# Replacements in a nanobody designed against nucleoredoxin-like protein 2

The target was nucleoredoxin-like protein 2 from *Limulus polyphemus*.

Target sequence: MELIKETKLIKRDKSEVEAKEFLRNKDLVGFFFGNRSCPWCLGFTSYLDDIYLKLQKQGASFEVVLISSDDKEEAMFGYMDQMEIGWPAIPFNSDVRQKLIQLYDVQAIPALIVVKKDGTVVTKDGVEELEEKEVEAFSEWSR

Starting nanobody, numbered sequentially along the chain: EVQLVESGGGLVQAGGSLRLSCVASGIISRGNPLAWYRQPPGNERDWVATIYHTVGAYADSVKGRFTVSRDNAKNTLYLQMNSLEPEDTATYYCWDRKNEIWGQGTLVTVSS

Predicted structure:
């Protein structure tokens, strides 16, 4: 969490928000690792966004941040536009992207790392857990 | 072991519709993502659509025209293709991510 608190996040419309303000009062944060050239990332992104919107309508204290492994900035924004995601990304030129990949030892995509606001890792297997449990995964993460 | 068999391909005029099926010989987990790919003549396989549970994602070239769905009781993946264009001509394959297996394909030819 300390890696991200002092950075800005960027939305698909290219507006920016301070990460510490975006995540303030959120109990759980999902770091989603993916890129535009991975069909399984595209499929999972649609599914994750469906779950996220349901949780937001229920008032869940959960936010998602994209960590793109795209090789061009336009590919990252193209991904966000194609998938119409409402959650922000780590800026393409930020070294925080690589630092998060290293911190969580992300070896394959799609990957979803769920952490508490204090940085405690709840799960590194968020993709599999959503595949199996759908919205019930959030209830387990919140305990 | 899962085996996949596609069907429903054929010759159709531009503007027409087809529905492809992909039947699995084994039980497909509800959480197992499935996909459709297509291979135009003389080209590489291109991603078409992926489904996680009931939620589909689509390549830009087919969005709004194609719909992916699944019937877990029948172990079947579907692709509804509407407003077909000659550029949609290809062999269509289903793909099971968990078992990493392809079907044998079904040919779709769209004439102008």
């Amino acid at each position: 969490m300390e890696l991200i608190k002092e950075t800005k996040l960027i939305k698909r419309d290219k507006s920016e928000v301070e990460a510490k303000e975006f995540l303030r009062n959120k109990d759980l944060v999902g770091f989603f690792f993916g890129n535009r050239s991975c069909p399984w990332c595209l499929g999972f992104t649609s599914y994750l966004d469906d779950i996220y919107l349901k949780l937001q309508k229920q008032g869940a204290s959960f936010e998602v941040v994209l960590i793109s492994s795209d090789d061009k900035e336009e590919a990252m924004f193209g991904y966000m536009d194609q998938m119409e995601i409402g959650w922000p990304a780590i800026p393409f030129n930020s070294d925080v992207r690589q630092k998060l990949i290293q911190l969580y030892d992300v070896q394959a995509i799609p990957a979803l790392i769920v952490v508490k606001k204090d940085g405690t890792v709840v799960t590194k297997d968020g993709v599999e857990e959503l595949e199996e449990k759908e919205v019930e995964a959030f209830s387990e993460w919140s305990r | 072991e899962v085996q996949l068999v596609e069907s429903g391909g054929g010759l159709v005029q531009a503007g027409g519709s087809l529905r492809l099926s992909c039947v699995a010989s084994g039980i497909i987990s509800r959480g197992n993502p499935l996909a459709w790919y297509r291979q135009p003549p003389g080209n590489e396989r291109d991603w078409v659509a992926t489904i996680y549970h009931t939620v589909g994602a689509y390549a830009d070239s087919v969005k709004g025209r194609f719909t992916v769905s699944r019937d877990n009781a029948k172990n079947t993946l579907y692709l509804q293709m509407n407003s077909l264009e000659p550029e949609d001509t290809a062999t269509y394959y289903c793909w099971d991510r968990k078992n990493e297996i392809w079907g044998q394909g079904t040919l779709v030819t769209v004439s102008s």

All structures and binding effects described here were computed, and none was measured.

## 1. Positions 33, 56 and 57

Changing the nanobody's proline 33 to isoleucine, glycine 56 to asparagine and alanine 57 to glutamine gave a far poorer predicted binder than the starting design. In CDR1, Pro33 had rested against target Trp40. In CDR2, Gly56 had grazed target Ser46, and Ala57 target Leu42, Gly43, Ser46 and Met83. The candidate could not be placed reliably. Larger side chains may have crowded the target helix, but no single replacement could be blamed.

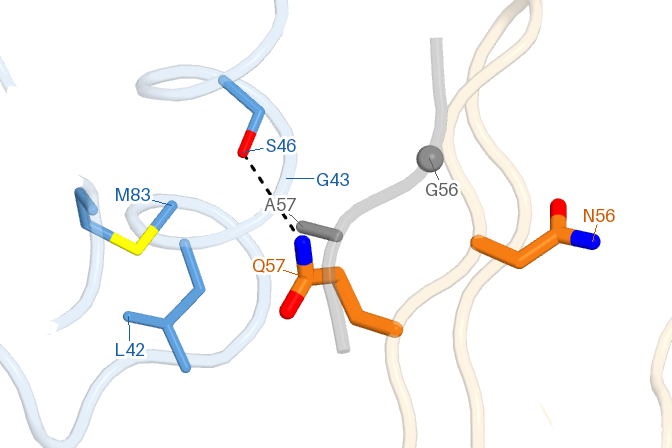
Alanine 57 to glutamine and glycine 56 to asparagine, with old side chains gray, new ones orange, and target Leu42, Gly43, Ser46 and Met83 blue. Only one of the repeated predictions is pictured each time, with dashes for its possible hydrogen bonds; some don't hold up in repeat predictions, and the text doesn't count them.

## 2. Positions 30, 52 and 97

A candidate combining arginine 30 to methionine, tyrosine 52 to lysine and arginine 97 to lysine was a much poorer predicted binder than the current lead, still the starting design. Binder Arg30 and Arg97 had formed salt bridges with target Glu134 and Glu131, respectively, while Tyr52 in CDR2 lay against target Gly43, Phe44, Tyr47 and Glu131. No dependable complex emerged. Flexible, charged lysine was plausibly a poor substitute for a ring on that partly aromatic surface.

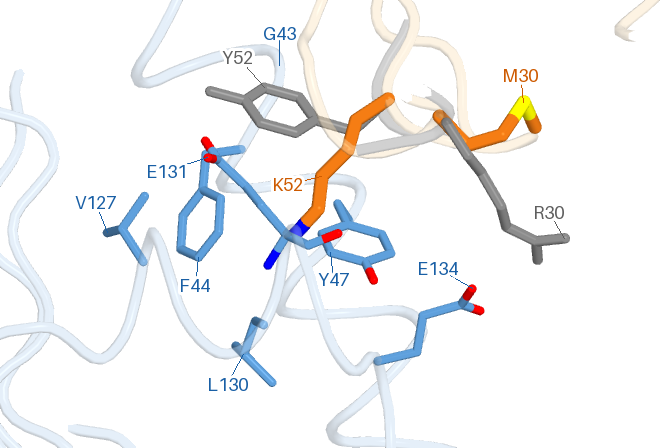
Tyrosine 52 to lysine and arginine 30 to methionine, overlaid on the earlier pose near target Phe44, Tyr47, Glu131 and Glu134.

## 3. Positions 33, 52 and 56

The replacements proline 33 to phenylalanine, tyrosine 52 to methionine and glycine 56 to aspartate produced a far poorer predicted binder. Its placement was uncertain, leaving only the old contacts to interpret. The binder had lost a rigid residue beside target Trp40 and a flat ring beside target Phe44 and Tyr47, and had acquired a charge near target Ser46. Any of these could have spoiled the fit.

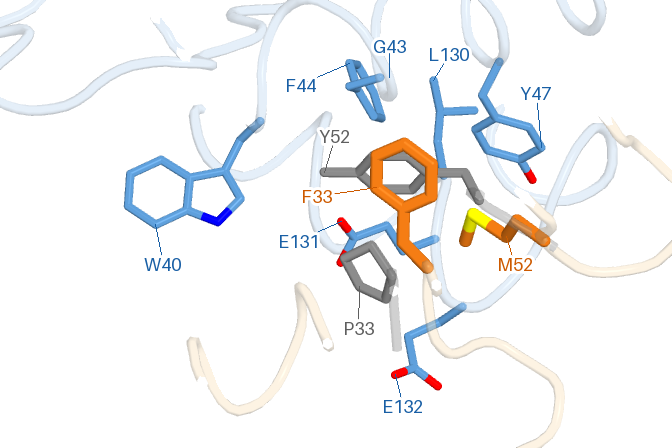
Tyrosine 52 to methionine and proline 33 to phenylalanine, with target Trp40, Phe44, Tyr47 and Glu131.

## 4. Position 97

On its own, arginine 97 to lysine left predicted binding about the same, and the current lead was kept. Like arginine, lysine at this CDR3 position leaned on target Trp40 and paired with target Glu131, as suits a long side chain with a positive tip. Binder Pro33 also gained contact with that glutamate. This tolerance suggested that the loss in candidate 2 arose from its other replacements.

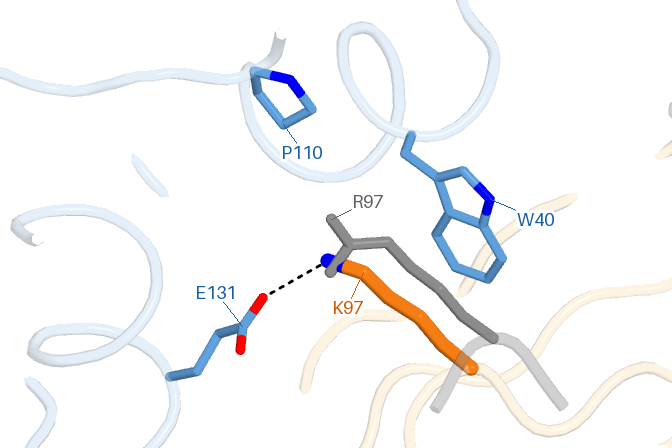
Arginine 97 to lysine, with target Trp40, Pro110 and Glu131.

## 5. Positions 52, 58 and 97

A far poorer predicted binder resulted from tyrosine 52 to glutamate, tyrosine 58 to histidine and arginine 97 to methionine. Binder Tyr58 had only brushed target Gln82, whereas Tyr52 and Arg97 had both engaged target Glu131. The new contacts could not be established, but adding a negative charge near that glutamate while removing its positive partner was probably unfavorable.

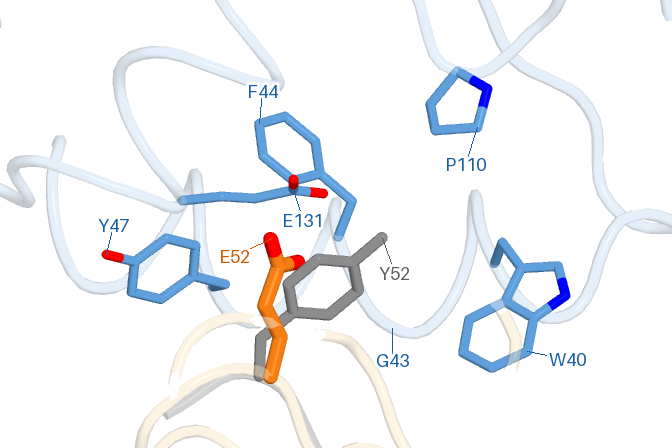
Tyrosine 52 to glutamate, superimposed on the earlier pose with target Phe44, Tyr47 and Glu131.

## 6. Positions 34, 52 and 97

With leucine 34 to phenylalanine, tyrosine 52 to aspartate and arginine 97 to lysine, the nanobody became a much poorer predicted binder. No convincing arrangement was found. Binder Leu34 had been marginal to target Trp40, and Lys97 had been tolerated alone. Suspicion therefore fell on binder Asp52, which was short, charged and unlikely to reproduce the packing of tyrosine.

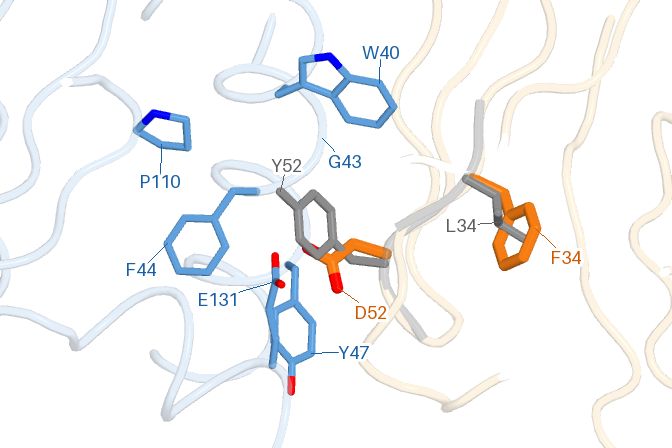
Tyrosine 52 to aspartate and leucine 34 to phenylalanine, with target Trp40, Phe44, Tyr47 and Glu131.

## 7. Positions 34, 35 and 58

This candidate carried leucine 34 to phenylalanine, alanine 35 to lysine and tyrosine 58 to threonine, and was a far poorer predicted binder. Of the original residues, only binder Ala35 had sat firmly against the target, at Trp40. A space suited to a methyl group may not have accommodated lysine, although the modelled complex was too uncertain to confirm this.

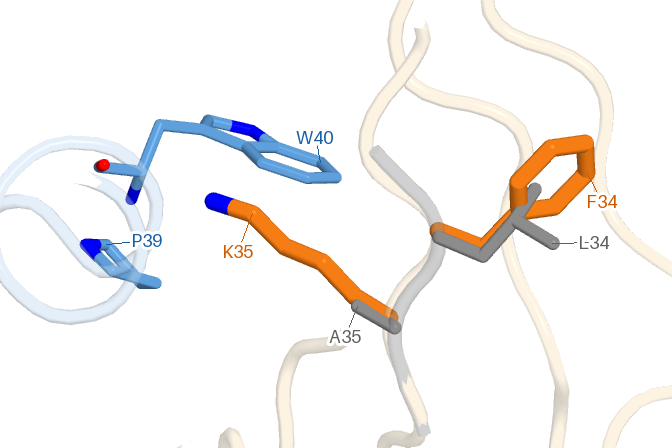
Alanine 35 to lysine and leucine 34 to phenylalanine, overlaid on the earlier pose beside target Pro39 and Trp40.

## 8. Position 95

The single replacement tryptophan 95 to methionine yielded a better predicted binder, which became the current lead. Met95 in CDR3 kept the contact with target Trp40. Elsewhere, binder Tyr52 gained a hydrogen bond to the backbone of that tryptophan, and binder Arg97 reached target Pro110. A slimmer, more flexible hydrophobic side chain may have let the neighboring residues settle around the target's bulky ring.

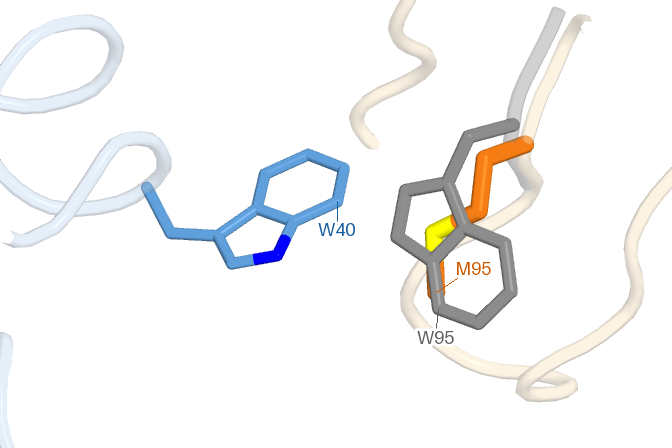
Tryptophan 95 to methionine, beside target Trp40.

## 9. Positions 30, 34 and 97

Together, arginine 30 to glutamate, leucine 34 to phenylalanine and arginine 97 to lysine made a better predicted binder, and all were carried forward. Binder Glu30 had no stable target contact, so the salt bridge to target Glu134 was lost. Binder Phe34, like leucine, only skimmed target Trp40. Binder Arg97 had lain against target Trp40 and Pro110, whereas Lys97 kept the former contact and formed a salt bridge with target Glu131. This exchange of charge pairs did not clearly explain the gain.

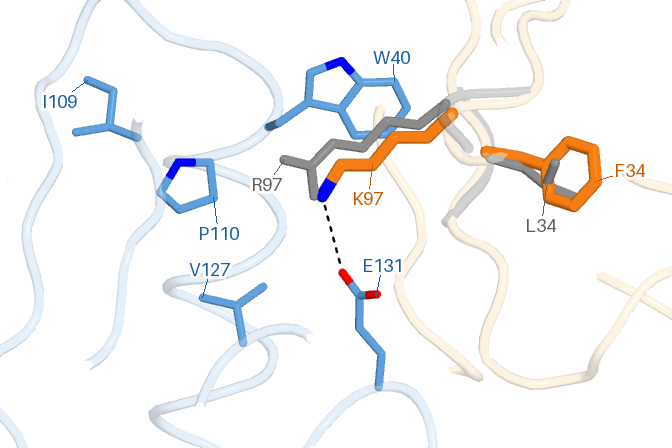
Arginine 97 to lysine and leucine 34 to phenylalanine, with target Trp40, Pro110 and Glu131.

## 10. Position 97

Reverting lysine 97 to arginine gave a comparable predicted binder, so the current lead retained lysine. Arginine still met target Trp40 but lacked the salt bridge to target Glu131. That bridge thus appeared to matter little here, and the gain in candidate 9 more likely involved binder position 30, position 34 or both.

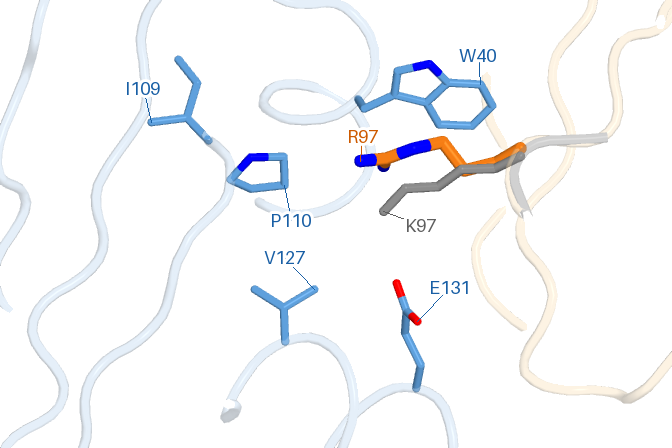
Lysine 97 to arginine, with target Trp40, Pro110 and Glu131.

## 11. Positions 34, 35 and 50

Changing phenylalanine 34 to tryptophan, alanine 35 to serine and threonine 50 to leucine led to a far poorer predicted binder. Binder Ala35 and Thr50 had both adjoined target Trp40, with Thr50 also against target Gly43, while binder Phe34 was peripheral. The candidate adopted no trustworthy pose. Added bulk, or a hydroxyl at the nonpolar alanine contact, may have disturbed the fit around the target tryptophan.

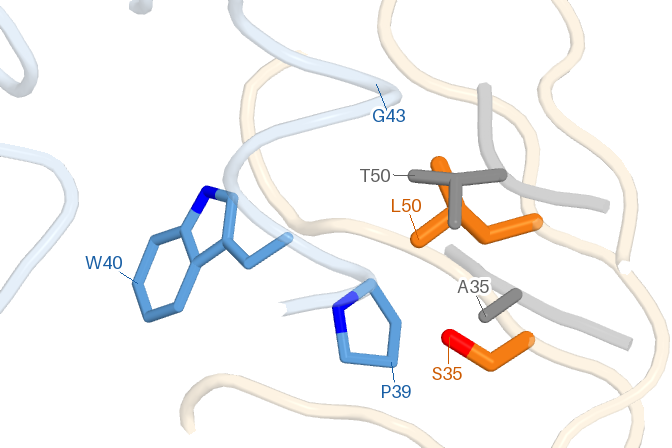
Threonine 50 to leucine and alanine 35 to serine, with target Pro39, Trp40 and Gly43.

## 12. Position 56

Glycine 56 to leucine, with no other replacement, made the nanobody a far poorer predicted binder. Gly56 had made only glancing contact with target Ser46, yet without it the complex could not be modelled reliably. CDR2 may have needed a backbone conformation that favors glycine, or lacked room for a side chain. Either explanation would also fit candidates 1 and 3.

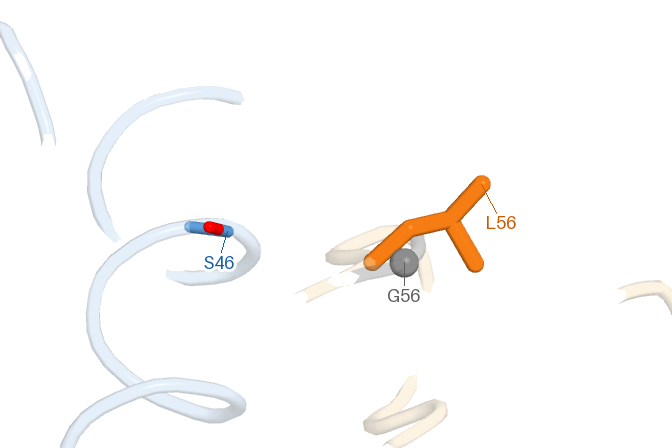
Glycine 56 to leucine, superimposed on the earlier pose beside target Ser46.

## 13. Positions 34, 55 and 57

The combination of phenylalanine 34 to tyrosine, valine 55 to threonine and alanine 57 to leucine was a much poorer predicted binder. Binder Val55 had rested on target Ser46, Tyr47 and Asp50, and threonine offered a similar shape with more polarity. Binder Ala57 had lain near the target helix at Gly43, where leucine may have been too large. With no reliable pose, these effects could not be separated from that of binder Tyr34.

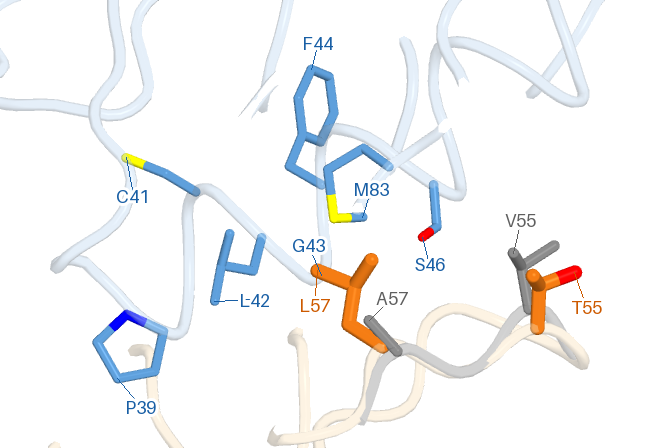
Alanine 57 to leucine and valine 55 to threonine, overlaid on the earlier pose with target Leu42, Gly43, Ser46 and Met83.

## 14. Positions 34, 55 and 98

The replacements phenylalanine 34 to leucine, valine 55 to histidine and lysine 98 to tyrosine produced a far better predicted binder, which became the current lead. Binder His55 preserved valine's contacts with target Ser46, Tyr47 and Asp50 and added hydrogen bonds to the serine's side chain and backbone. In CDR3, Lys98 had lacked a stable partner, whereas Tyr98 lay against target Glu131 and hydrogen-bonded to it. The restored binder Leu34 lost phenylalanine's faint contact with target Trp40.

Contacts also shifted nearby. Target Gly43 gained binder Trp47 and Ala57 as partners and lost Thr50. Binder Tyr52 gave up packing against target Trp40 and bonded to the backbone of target Phe44, while binder His53 lost its hydrogen bond to target Tyr47. Rings able both to pack and to hydrogen-bond plausibly suited the polar sites, although no replacement was tested alone.

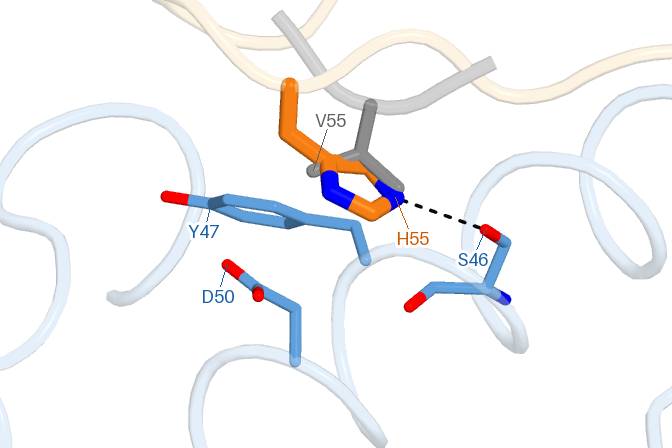
Valine 55 to histidine, with target Ser46, Tyr47 and Asp50.

## 15. Position 33

Changing proline 33 to tyrosine gave a far poorer predicted binder. In the current lead, Pro33 sat against target Glu131; with tyrosine, no credible complex formed. Proline's compact ring may have held CDR1 in shape while fitting a confined space, consistent with the losses in candidates carrying isoleucine or phenylalanine there.

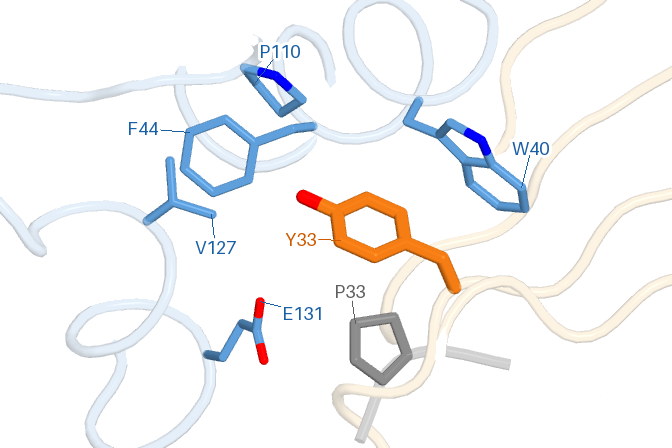
Proline 33 to tyrosine, with target Trp40, Phe44 and Glu131.

## 16. Positions 29, 57 and 97

A candidate bearing serine 29 to tyrosine, alanine 57 to asparagine and lysine 97 to tryptophan proved a much poorer predicted binder. Binder Ser29 had scarcely reached target Glu132, Ala57 had fitted against target Gly43, and Lys97 had engaged target Trp40 and Glu131. The new geometry was unresolved, but every replacement added bulk, so crowding was a reasonable explanation.

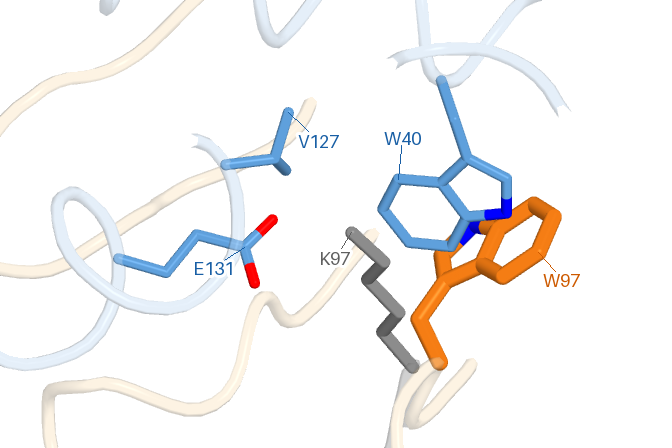
Lysine 97 to tryptophan, superimposed on the earlier pose with target Trp40, Val127 and Glu131.

## 17. Positions 31, 33 and 56

Introducing glycine 31 to alanine, proline 33 to aspartate and glycine 56 to tyrosine resulted in a far poorer predicted binder. Its position on the target was uncertain. Binder Gly31 had lightly touched target Glu131 and Glu132, and binder Pro33 and Gly56 had each already proved sensitive to replacement. Aspartate may additionally have been repelled by target Glu131.

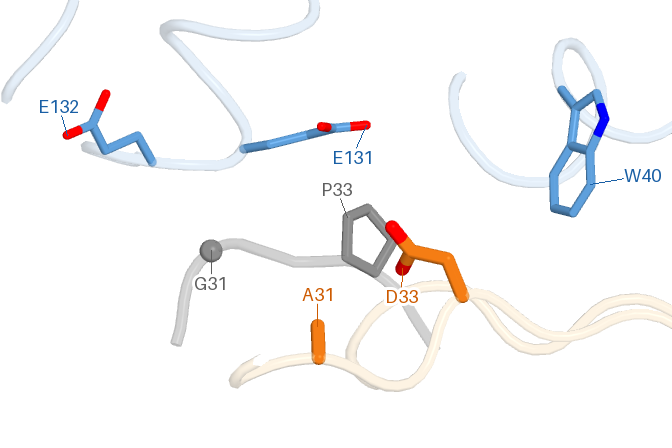
Proline 33 to aspartate and glycine 31 to alanine, with target Trp40, Glu131 and Glu132.

## Final design and what the predictions favored

Candidate 14 was the best overall, a far better predicted binder than the starting design, with a confidently modelled interface. It carried arginine 30 to glutamate, valine 55 to histidine, tryptophan 95 to methionine, arginine 97 to lysine and lysine 98 to tyrosine.

Final sequence: EVQLVESGGGLVQAGGSLRLSCVASGIISEGNPLAWYRQPPGNERDWVATIYHTHGAYADSVKGRFTVSRDNAKNTLYLQMNSLEPEDTATYYCMDKYNEIWGQGTLVTVSS

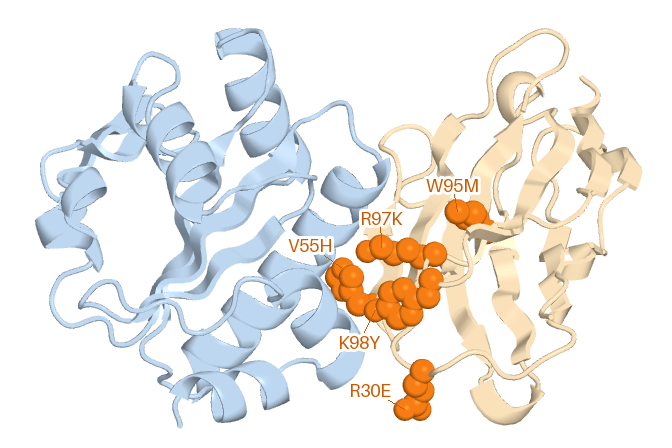
The final complex, with the target pale blue, the binder pale orange and side chains differing from the start as orange spheres.

The predictions favored surrounding target Trp40 with small or flexible side chains: binder Ala35, Thr50, Met95 and either lysine or arginine at 97. Along the target helix from Pro39 to Asp50, the interface rested on binder Trp47 from the framework, aromatic Tyr52, small Ala57 and a hydrogen-bonding ring at 55. Polar rings also suited the acidic patch, where binder Tyr98 met target Glu131 and binder His53 met target Glu134. Framework Asp60 hydrogen-bonded to target Gln82, although it, Trp47 and His53 were never varied.

The clearest features to avoid were bulky replacements for binder Pro33 and Gly56, each of which sharply weakened predicted binding on its own. Removing the ring at binder position 52 or enlarging residues 35, 50 or 57 also accompanied large predicted losses, but only in combination with other replacements.